User: The target is HigB, a bacterial endoribonuclease, and the binder is a nanobody.

Target sequence: MAFAKIKHRGLKEVFIKGRSSRIGYQYQANATRILDFLDVIHELEDCNGYRDFHSLKGNRKGQYAMSVSGNYRIVFTYRDGDVTIEDFADYH

Starting nanobody: QVQLVESGGALVQPGGSLRLSCAASGFIYGFRVSRWYRQAPGKEREWVAGISSRTGLTSYEDSVKGRFTISRDDARNTVYLQMNSLKPEDTAVYYCAKRVYSLDGSSYDYWGQGTQVTVSS

Computed backbone of the complex, before any changes:
């Protein structure tokens, strides 16, 4: 799938440059793996069973999450074959 | 200027095997994802497989899982598609595509000219 936009600056830096001072060092390898996975797959259903992929509810209805580690998630939306990376969120 | 060249397409019997290659002519840093697509006569081009150059993660279309393997050789800037247990429905022109990202996060896909695979019934 293609990235329409990466709204989180730290995740954009990790994806494009391989590192970021805006993302804790301990999360960057998993964040890279998640972003590369979303880039290489063809359709949203390919996310099933990967890193606790699930739909979000409430004020994030229409958004999806994947677990980076522990408390942190990558939040994204999907439209017409394109992914938008919305947030790097702490689930505490 | 970057050009992609597919090779390895041939006529084979059902149950046979082929290995396709996709080489970049010219030199470019930062291919991130390489993909194989195929197009049978009268049908839309369909995605077959993909590989991330950075992490080696792979993805496959359901009908080719367990039969096809995508792989890479970073030293040669080349991507392969090993096709086993070939079926008549695999008959198509096979295309490779390679994606790069600019610093602002926009992407570009480079495409090859295609290689013909024919599986005789």
């Amino acid at each position: 799938m293609a990235f329409a936009k990466i709204k989180h600056r730290g995740l954009k830096e990790v994806f494009i440059k391989g590192r970021s001072s805006r993302i804790g060092y301990q999360y960057q390898a998993n964040a890279t793996r998640i972003l590369d996975f979303l880039d290489v797959i063809h359709e949203l259903e390919d996310c099933n069973g990967y890193r606790d992929f699930h739909s979000l509810k409430g004020n994030r209805k229409g958004q999806y999450a994947m677990s980076v580690s522990g408390n942190y998630r990558i939040v994204f939306t999907y439209r017409d074959g394109d992914v938008t990376i919305e947030d790097f969120a702490d689930y505490h | 200027q970057v050009q992609l060249v597919e090779s390895g397409g041939a006529l084979v019997q059902p149950g046979g095997s082929l290995r396709l290659s996709c080489a970049a002519s010219g030199f470019i840093y930062g291919f991130r994802v390489s993909r194989w697509y195929r197009q049978a006569p009268g049908k839309e081009r369909e995605w077959v497989a993909g590989i991330s150059s950075r992490t080696g993660l792979t993805s496959y279309e359901d009908s080719v899982k367990g039969r096809f393997t995508i792989s890479r050789d970073d030293a040669r800037n080349t991507v392969y598609l090993q096709m086993n247990s070939l079926k008549p429905e695999d008959t198509a022109v096979y295309y490779c595509a390679k994606r790069v990202y600019s610093l602002d996060g926009s992407s570009y896909d480079y495409w090859g000219q295609g290689t013909q695979v024919t599986v005789s019934s």

What is the site like?

Reply: It is largely helical, with hydrophobic target residues such as Phe15, Phe37 and Val40 alongside the acidic Asp36 and Asp39. Numbering runs sequentially along each chain, without an antibody scheme. Every structure here is a computed model, and every binding outcome a prediction rather than a measurement.

User: What do p.Arg35Lys and p.Tyr101Ala do to the nanobody?

Reply: Predicted affinity falls sharply. Originally, Arg35 in CDR1 hydrogen-bonds to the backbone of target Asp39, while Tyr101 in CDR3 bonds to that residue and lies against target Phe3, Phe15 and Ile16. Losing the ring could be costly, but the mutant has no reliable placement and neither substitution is isolated.

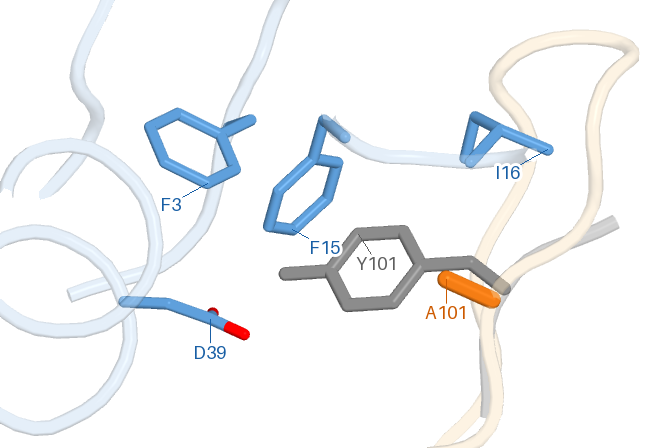
The p.Tyr101Ala substitution is overlaid on the earlier pose, old side chain gray and new orange, with target Phe3, Phe15, Ile16 and Asp39 blue. In every panel, a dashed line is a polar contact in that particular model; the text counts only contacts that most of the models share.

User: What about p.Ser52Glu, p.Arg54Pro and p.Arg99Gln?

Reply: This mutant is predicted to bind far worse, and its position is uncertain. Binder Arg54 and Arg99 originally form salt bridges with target Asp36 and Asp39, respectively. Removing both while adding an acid near Asp36 probably spoils the charge match.

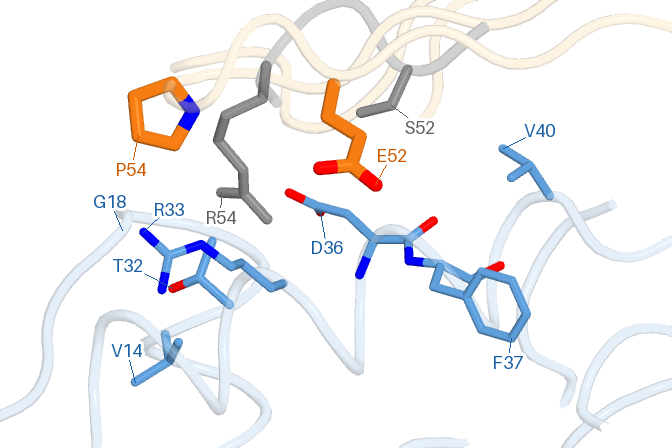
Substitutions p.Arg54Pro and p.Ser52Glu appear with target residues including Thr32, Asp36 and Val40.

User: And p.Ser52Glu with p.Thr55Glu?

Reply: Predicted affinity is much lower. In the starting CDR2, Ser52 grazes target Asp36 and Thr55 hydrogen-bonds to it. Glutamates here may repel that acid, though no dependable complex emerges to show it.

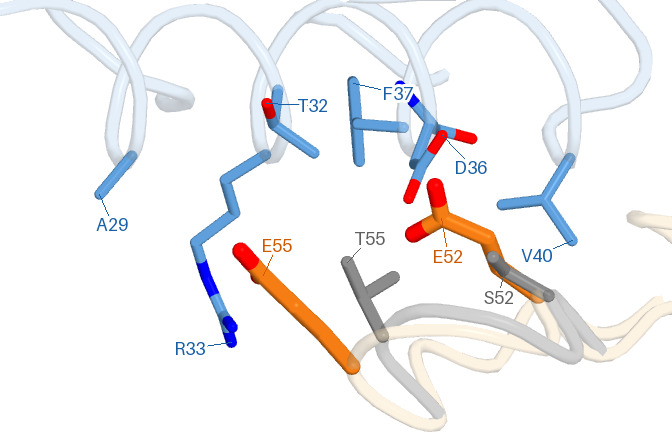
Overlaid on the earlier pose, p.Thr55Glu and p.Ser52Glu appear near target Arg33, Asp36 and Val40.

User: What does p.Tyr101Trp do?

Reply: It is predicted to weaken binding greatly, leaving no trustworthy pose. Tryptophan is still aromatic, but bulkier and without a hydroxyl, so it may fit poorly where tyrosine meets target Phe15 and Asp39.

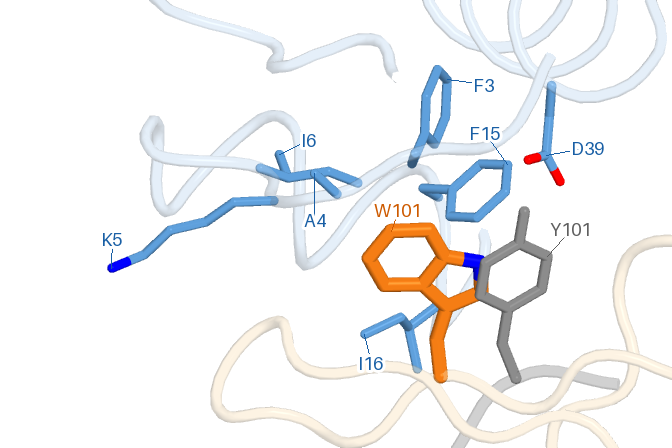
Target residues around p.Tyr101Trp include Phe3, Phe15, Ile16 and Asp39.

User: How about p.Arg35Tyr with p.Tyr101Val?

Reply: Predicted affinity falls steeply. Both original side chains hydrogen-bond to target Asp39, which valine's cannot do. That loss may contribute, but the mutant cannot be placed confidently.

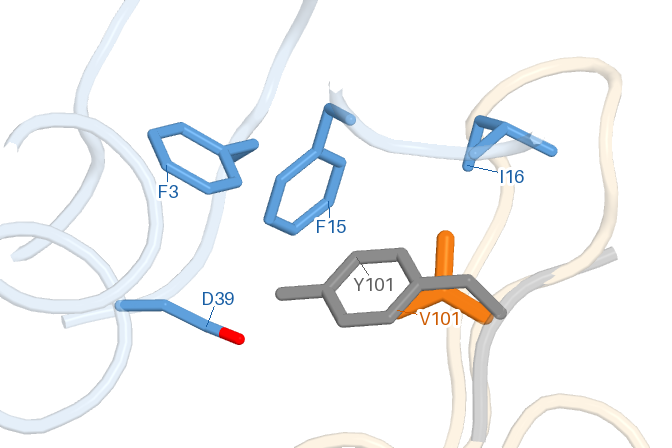
Here p.Tyr101Val is laid onto the earlier pose beside target Phe3, Phe15, Ile16 and Asp39.

User: And p.Arg32Ile, p.Thr55Ser and p.Ser106Ala?

Reply: The mutant is predicted to bind much worse, with an unresolved pose. Binder Ser106 has no stable contact to lose, and serine keeps Thr55's hydroxyl. Losing binder Arg32's bond to the backbone of target Phe15 is therefore a plausible, unproven cause.

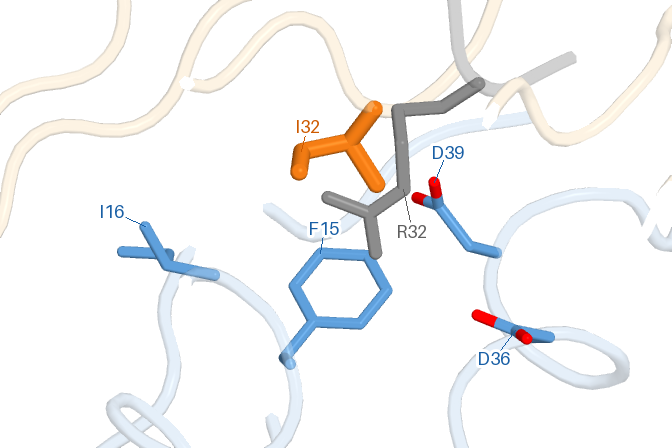
The p.Arg32Ile substitution is shown with target Phe15, Ile16, Asp36 and Asp39.

User: What if p.Tyr101Trp comes with p.Ser102Thr?

Reply: Predicted affinity is lower than for the starting nanobody, still the best design so far. The tryptophan keeps target Phe15 and Asp39 but trades Phe3 and Ile16 for Ala4, Lys5 and Ile6, suggesting a displaced ring. Binder Arg99 loses its bond to target Met1, while binder position 102 still only brushes target Ile16.

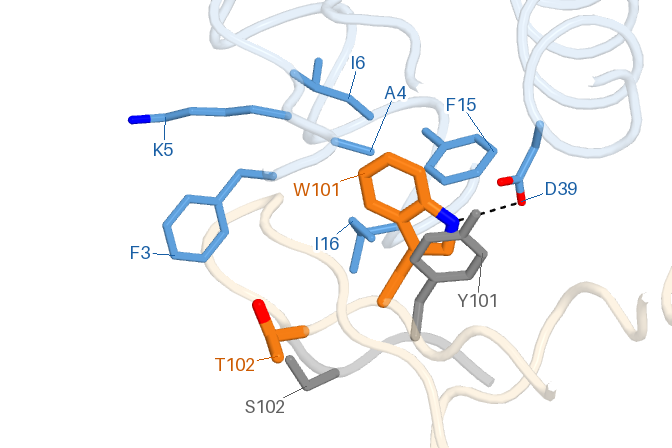
Substitutions p.Tyr101Trp and p.Ser102Thr appear with target Phe3 through Ile6, Phe15, Ile16 and Asp39.

User: What about p.Ser59Arg?

Reply: Predicted affinity is essentially unchanged, and the substitution is not kept. This CDR2 position gains a salt bridge with target Asp46 but loses contact with target Ile41, perhaps an even trade.

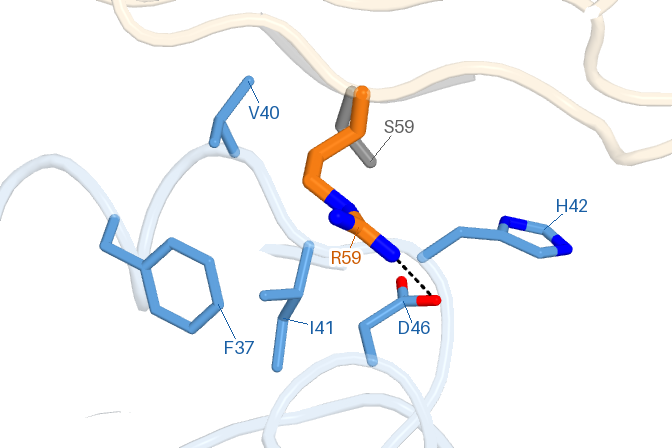
Target residues around p.Ser59Arg include Val40, Ile41 and Asp46.

User: And p.Ser52Ala with p.Asp104Gly?

Reply: Predicted affinity rises, making this the best design so far. Binder Ala52 rests against target Asp36 and Val40, which serine hardly reaches, and binder Gly104 preserves the backbone bond to target Lys12. Closer packing or removal of an acid could be responsible.

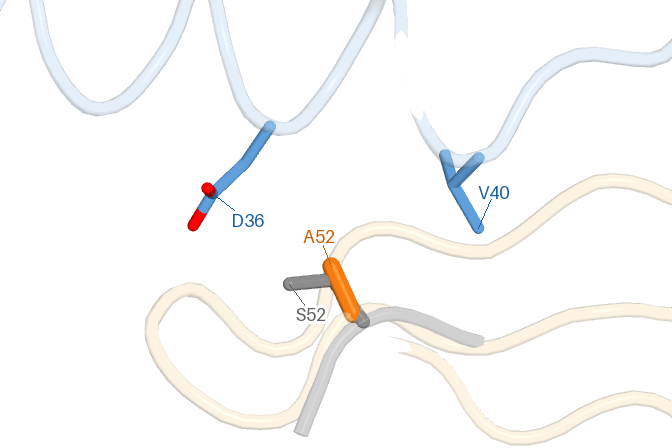
The p.Ser52Ala substitution appears beside target Asp36 and Val40.

User: What does p.Arg54Val do to that design?

Reply: It is predicted to weaken binding. Arginine reaches the backbone of target Phe15 and pairs with Asp36, whereas valine merely skims target Thr32 and Asp36. Length and positive charge both seem useful here.

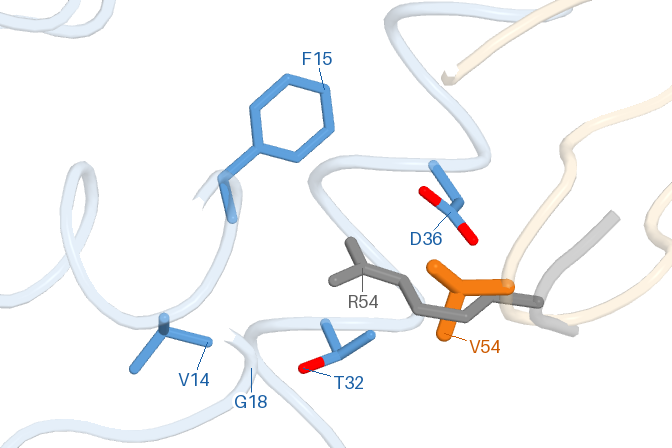
Target residues around p.Arg54Val include Phe15, Thr32 and Asp36.

User: How about p.Leu57Ile?

Reply: This mutant is predicted to bind better and becomes the best design so far. The CDR2 side chain stays on target Phe37 while shifting from Asp36 to Arg33, and binder Tyr101 gains a bond to the backbone of target Phe3. The two side chains are the same size, so branching probably improves the fit.

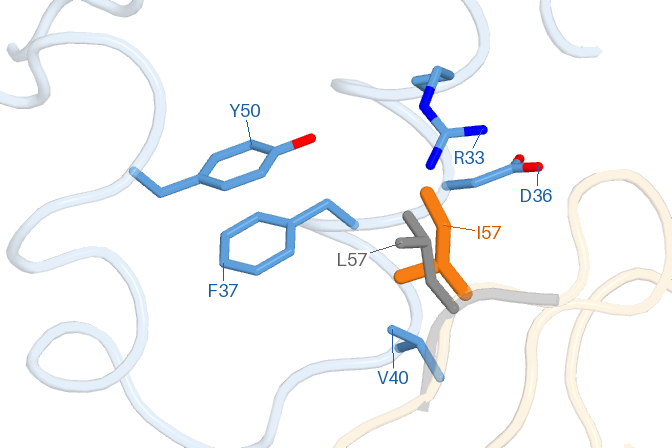
The p.Leu57Ile substitution is shown near target Arg33, Asp36 and Phe37.

User: And p.Gly50Asp?

Reply: Predicted affinity falls. Where glycine scarcely meets target Val40, aspartate packs against it and hydrogen-bonds to target His42, although binder Ser59 loses target Ile41. These mostly added contacts do not explain the result; burying a charge may be the cost.

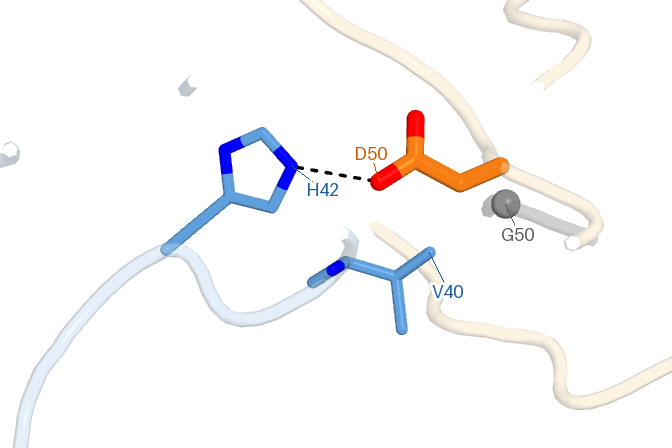
Target Val40 and His42 are drawn beside p.Gly50Asp.

User: What about p.Tyr29Gly, p.Thr55Ser and p.Ser59Leu?

Reply: Together they are predicted to strengthen binding, and all carry forward. Binder Leu59 adds target Phe37 and Asp46 to the existing Val40 and Ile41 contacts, plausibly covering a hydrophobic patch. Binder Ser55 still bonds to target Asp36, binder Arg35 gains bonds to the target backbone, and position 29 has no lasting contact either way. No substitution can take sole credit.

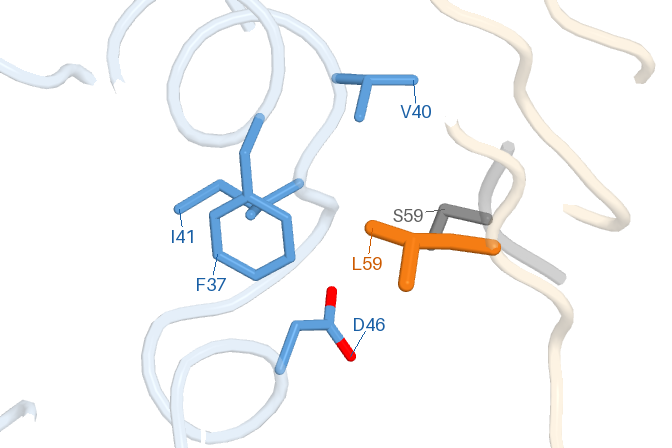
The p.Ser59Leu substitution appears with target Phe37, Val40, Ile41 and Asp46.

User: And p.Ile28Thr with p.Ser102Thr?

Reply: Predicted affinity stays about level, so neither is kept. Before and after, binder position 28 makes no stable contact and position 102 only grazes target Ile16, suggesting both are peripheral.

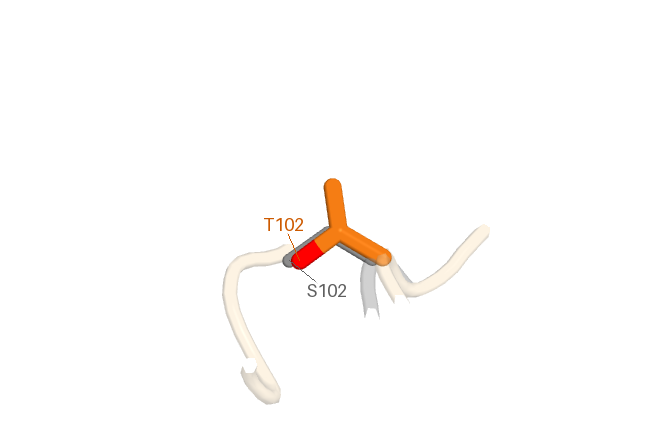
The p.Ser102Thr substitution is shown with no target residue near enough to draw.

User: How do p.Ile57Leu and p.Gly104Ser fare?

Reply: Predicted affinity is lower than for the best design so far. Binder Leu57 keeps target Phe37 but loses Asp36, as does the hydrogen bond from binder Ser55. Binder Ser104 retains the backbone bond to target Lys12. This fits the earlier preference for isoleucine, though serine may contribute.

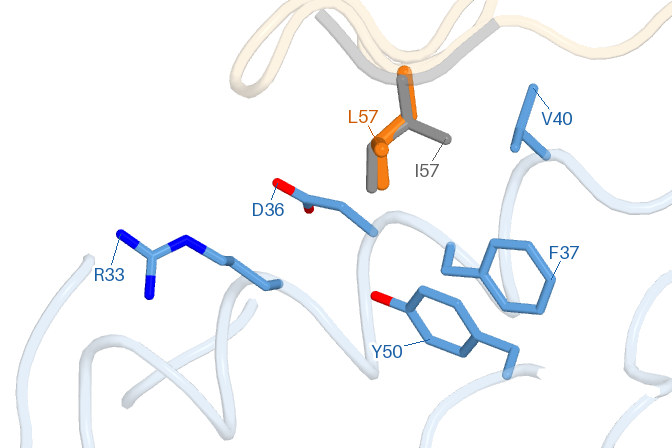
Target residues around p.Ile57Leu include Arg33, Asp36 and Phe37.

User: What does p.Leu59Trp do?

Reply: It is predicted to weaken binding severely. Tryptophan gains a hydrogen bond to target Asp46 but gives up Val40, and binder Arg32 and Arg35 lose some bonds to the target backbone. The large ring may push the surrounding interface out of register.

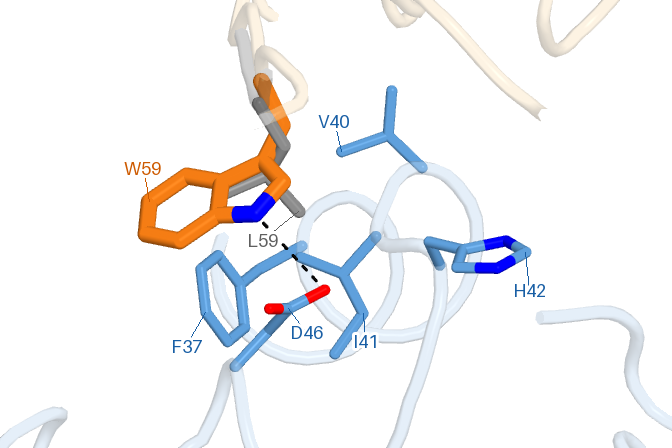
The p.Leu59Trp substitution appears with target Phe37, Val40, Ile41, His42 and Asp46.

User: And p.Gly105Ser?

Reply: The mutant is predicted to bind worse. Glycine's faint contact with target Lys12 and Ile16 disappears, and binder Arg32 exchanges its bonds to the backbone of target Phe15 and Ile16 for Phe15 packing and an Asp39 salt bridge. Glycine may permit a CDR3 shape that serine disfavors.

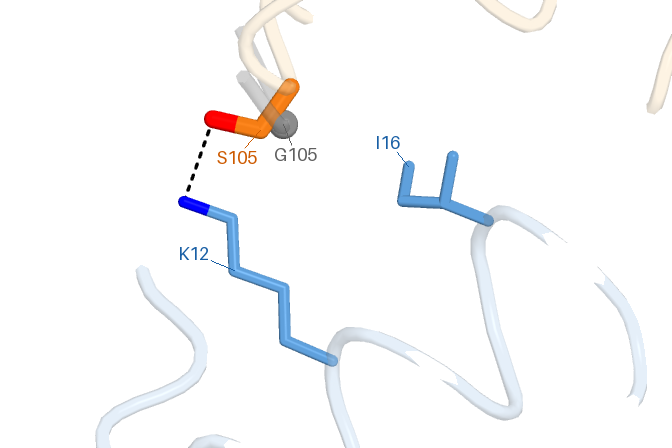
Target Lys12 and Ile16 are drawn with p.Gly105Ser.

User: What about p.Arg99Trp?

Reply: Predicted affinity falls, and the nanobody sits differently. Arginine engages target Met1 and Ala2 and forms a salt bridge with Asp39, while tryptophan finds no steady partner. That charge pair probably helps orient the binder.

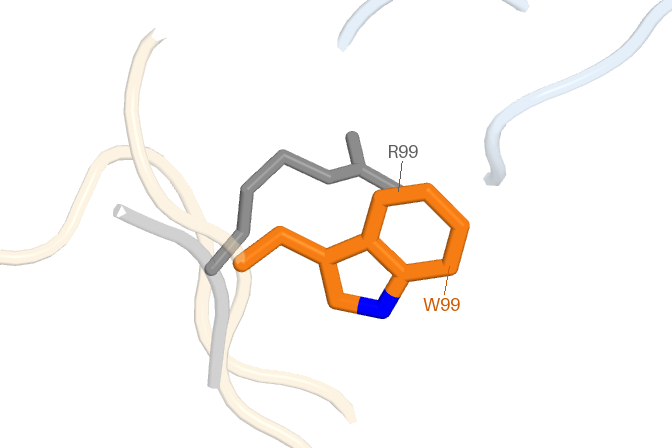
For p.Arg99Trp, the old binder is laid onto the new pose, with no target residue near enough to draw.

User: Which design is best overall?

Reply: The one carrying p.Tyr29Gly, p.Ser52Ala, p.Thr55Ser, p.Leu57Ile, p.Ser59Leu and p.Asp104Gly. It is predicted to bind far better than the start, with a confidently modeled interface.

Final sequence: QVQLVESGGALVQPGGSLRLSCAASGFIGGFRVSRWYRQAPGKEREWVAGIASRSGITLYEDSVKGRFTISRDDARNTVYLQMNSLKPEDTAVYYCAKRVYSLGGSSYDYWGQGTQVTVSS

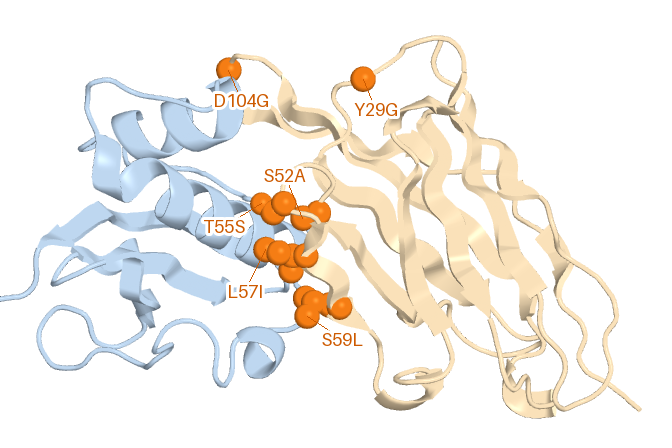
The whole final complex shows the target pale blue, the binder pale orange and the substituted side chains as orange spheres.

User: What does this target want from a binder?

Reply: The predictions favor binder arginines at 54 and 99 facing target Asp36 and Asp39, and tyrosine at 101 combining ring packing with hydrogen bonding. Binder Arg32 and Arg35 bond to the target backbone, though neither is changed alone, while binder Val33 and Trp47 cover target Val40 and His42, respectively.

Along the target surface from Asp36 to Ile41, the predictions favor modest binder side chains: isoleucine at 57 and, on evidence from combined substitutions, alanine at 52, serine at 55 and leucine at 59. Glycine suits binder positions 50 and 105, and possibly 104. The predictions disfavor adding acids at 50, 52 and 55, removing the salt-bridging arginines, and placing tryptophan at 59, 99 or 101.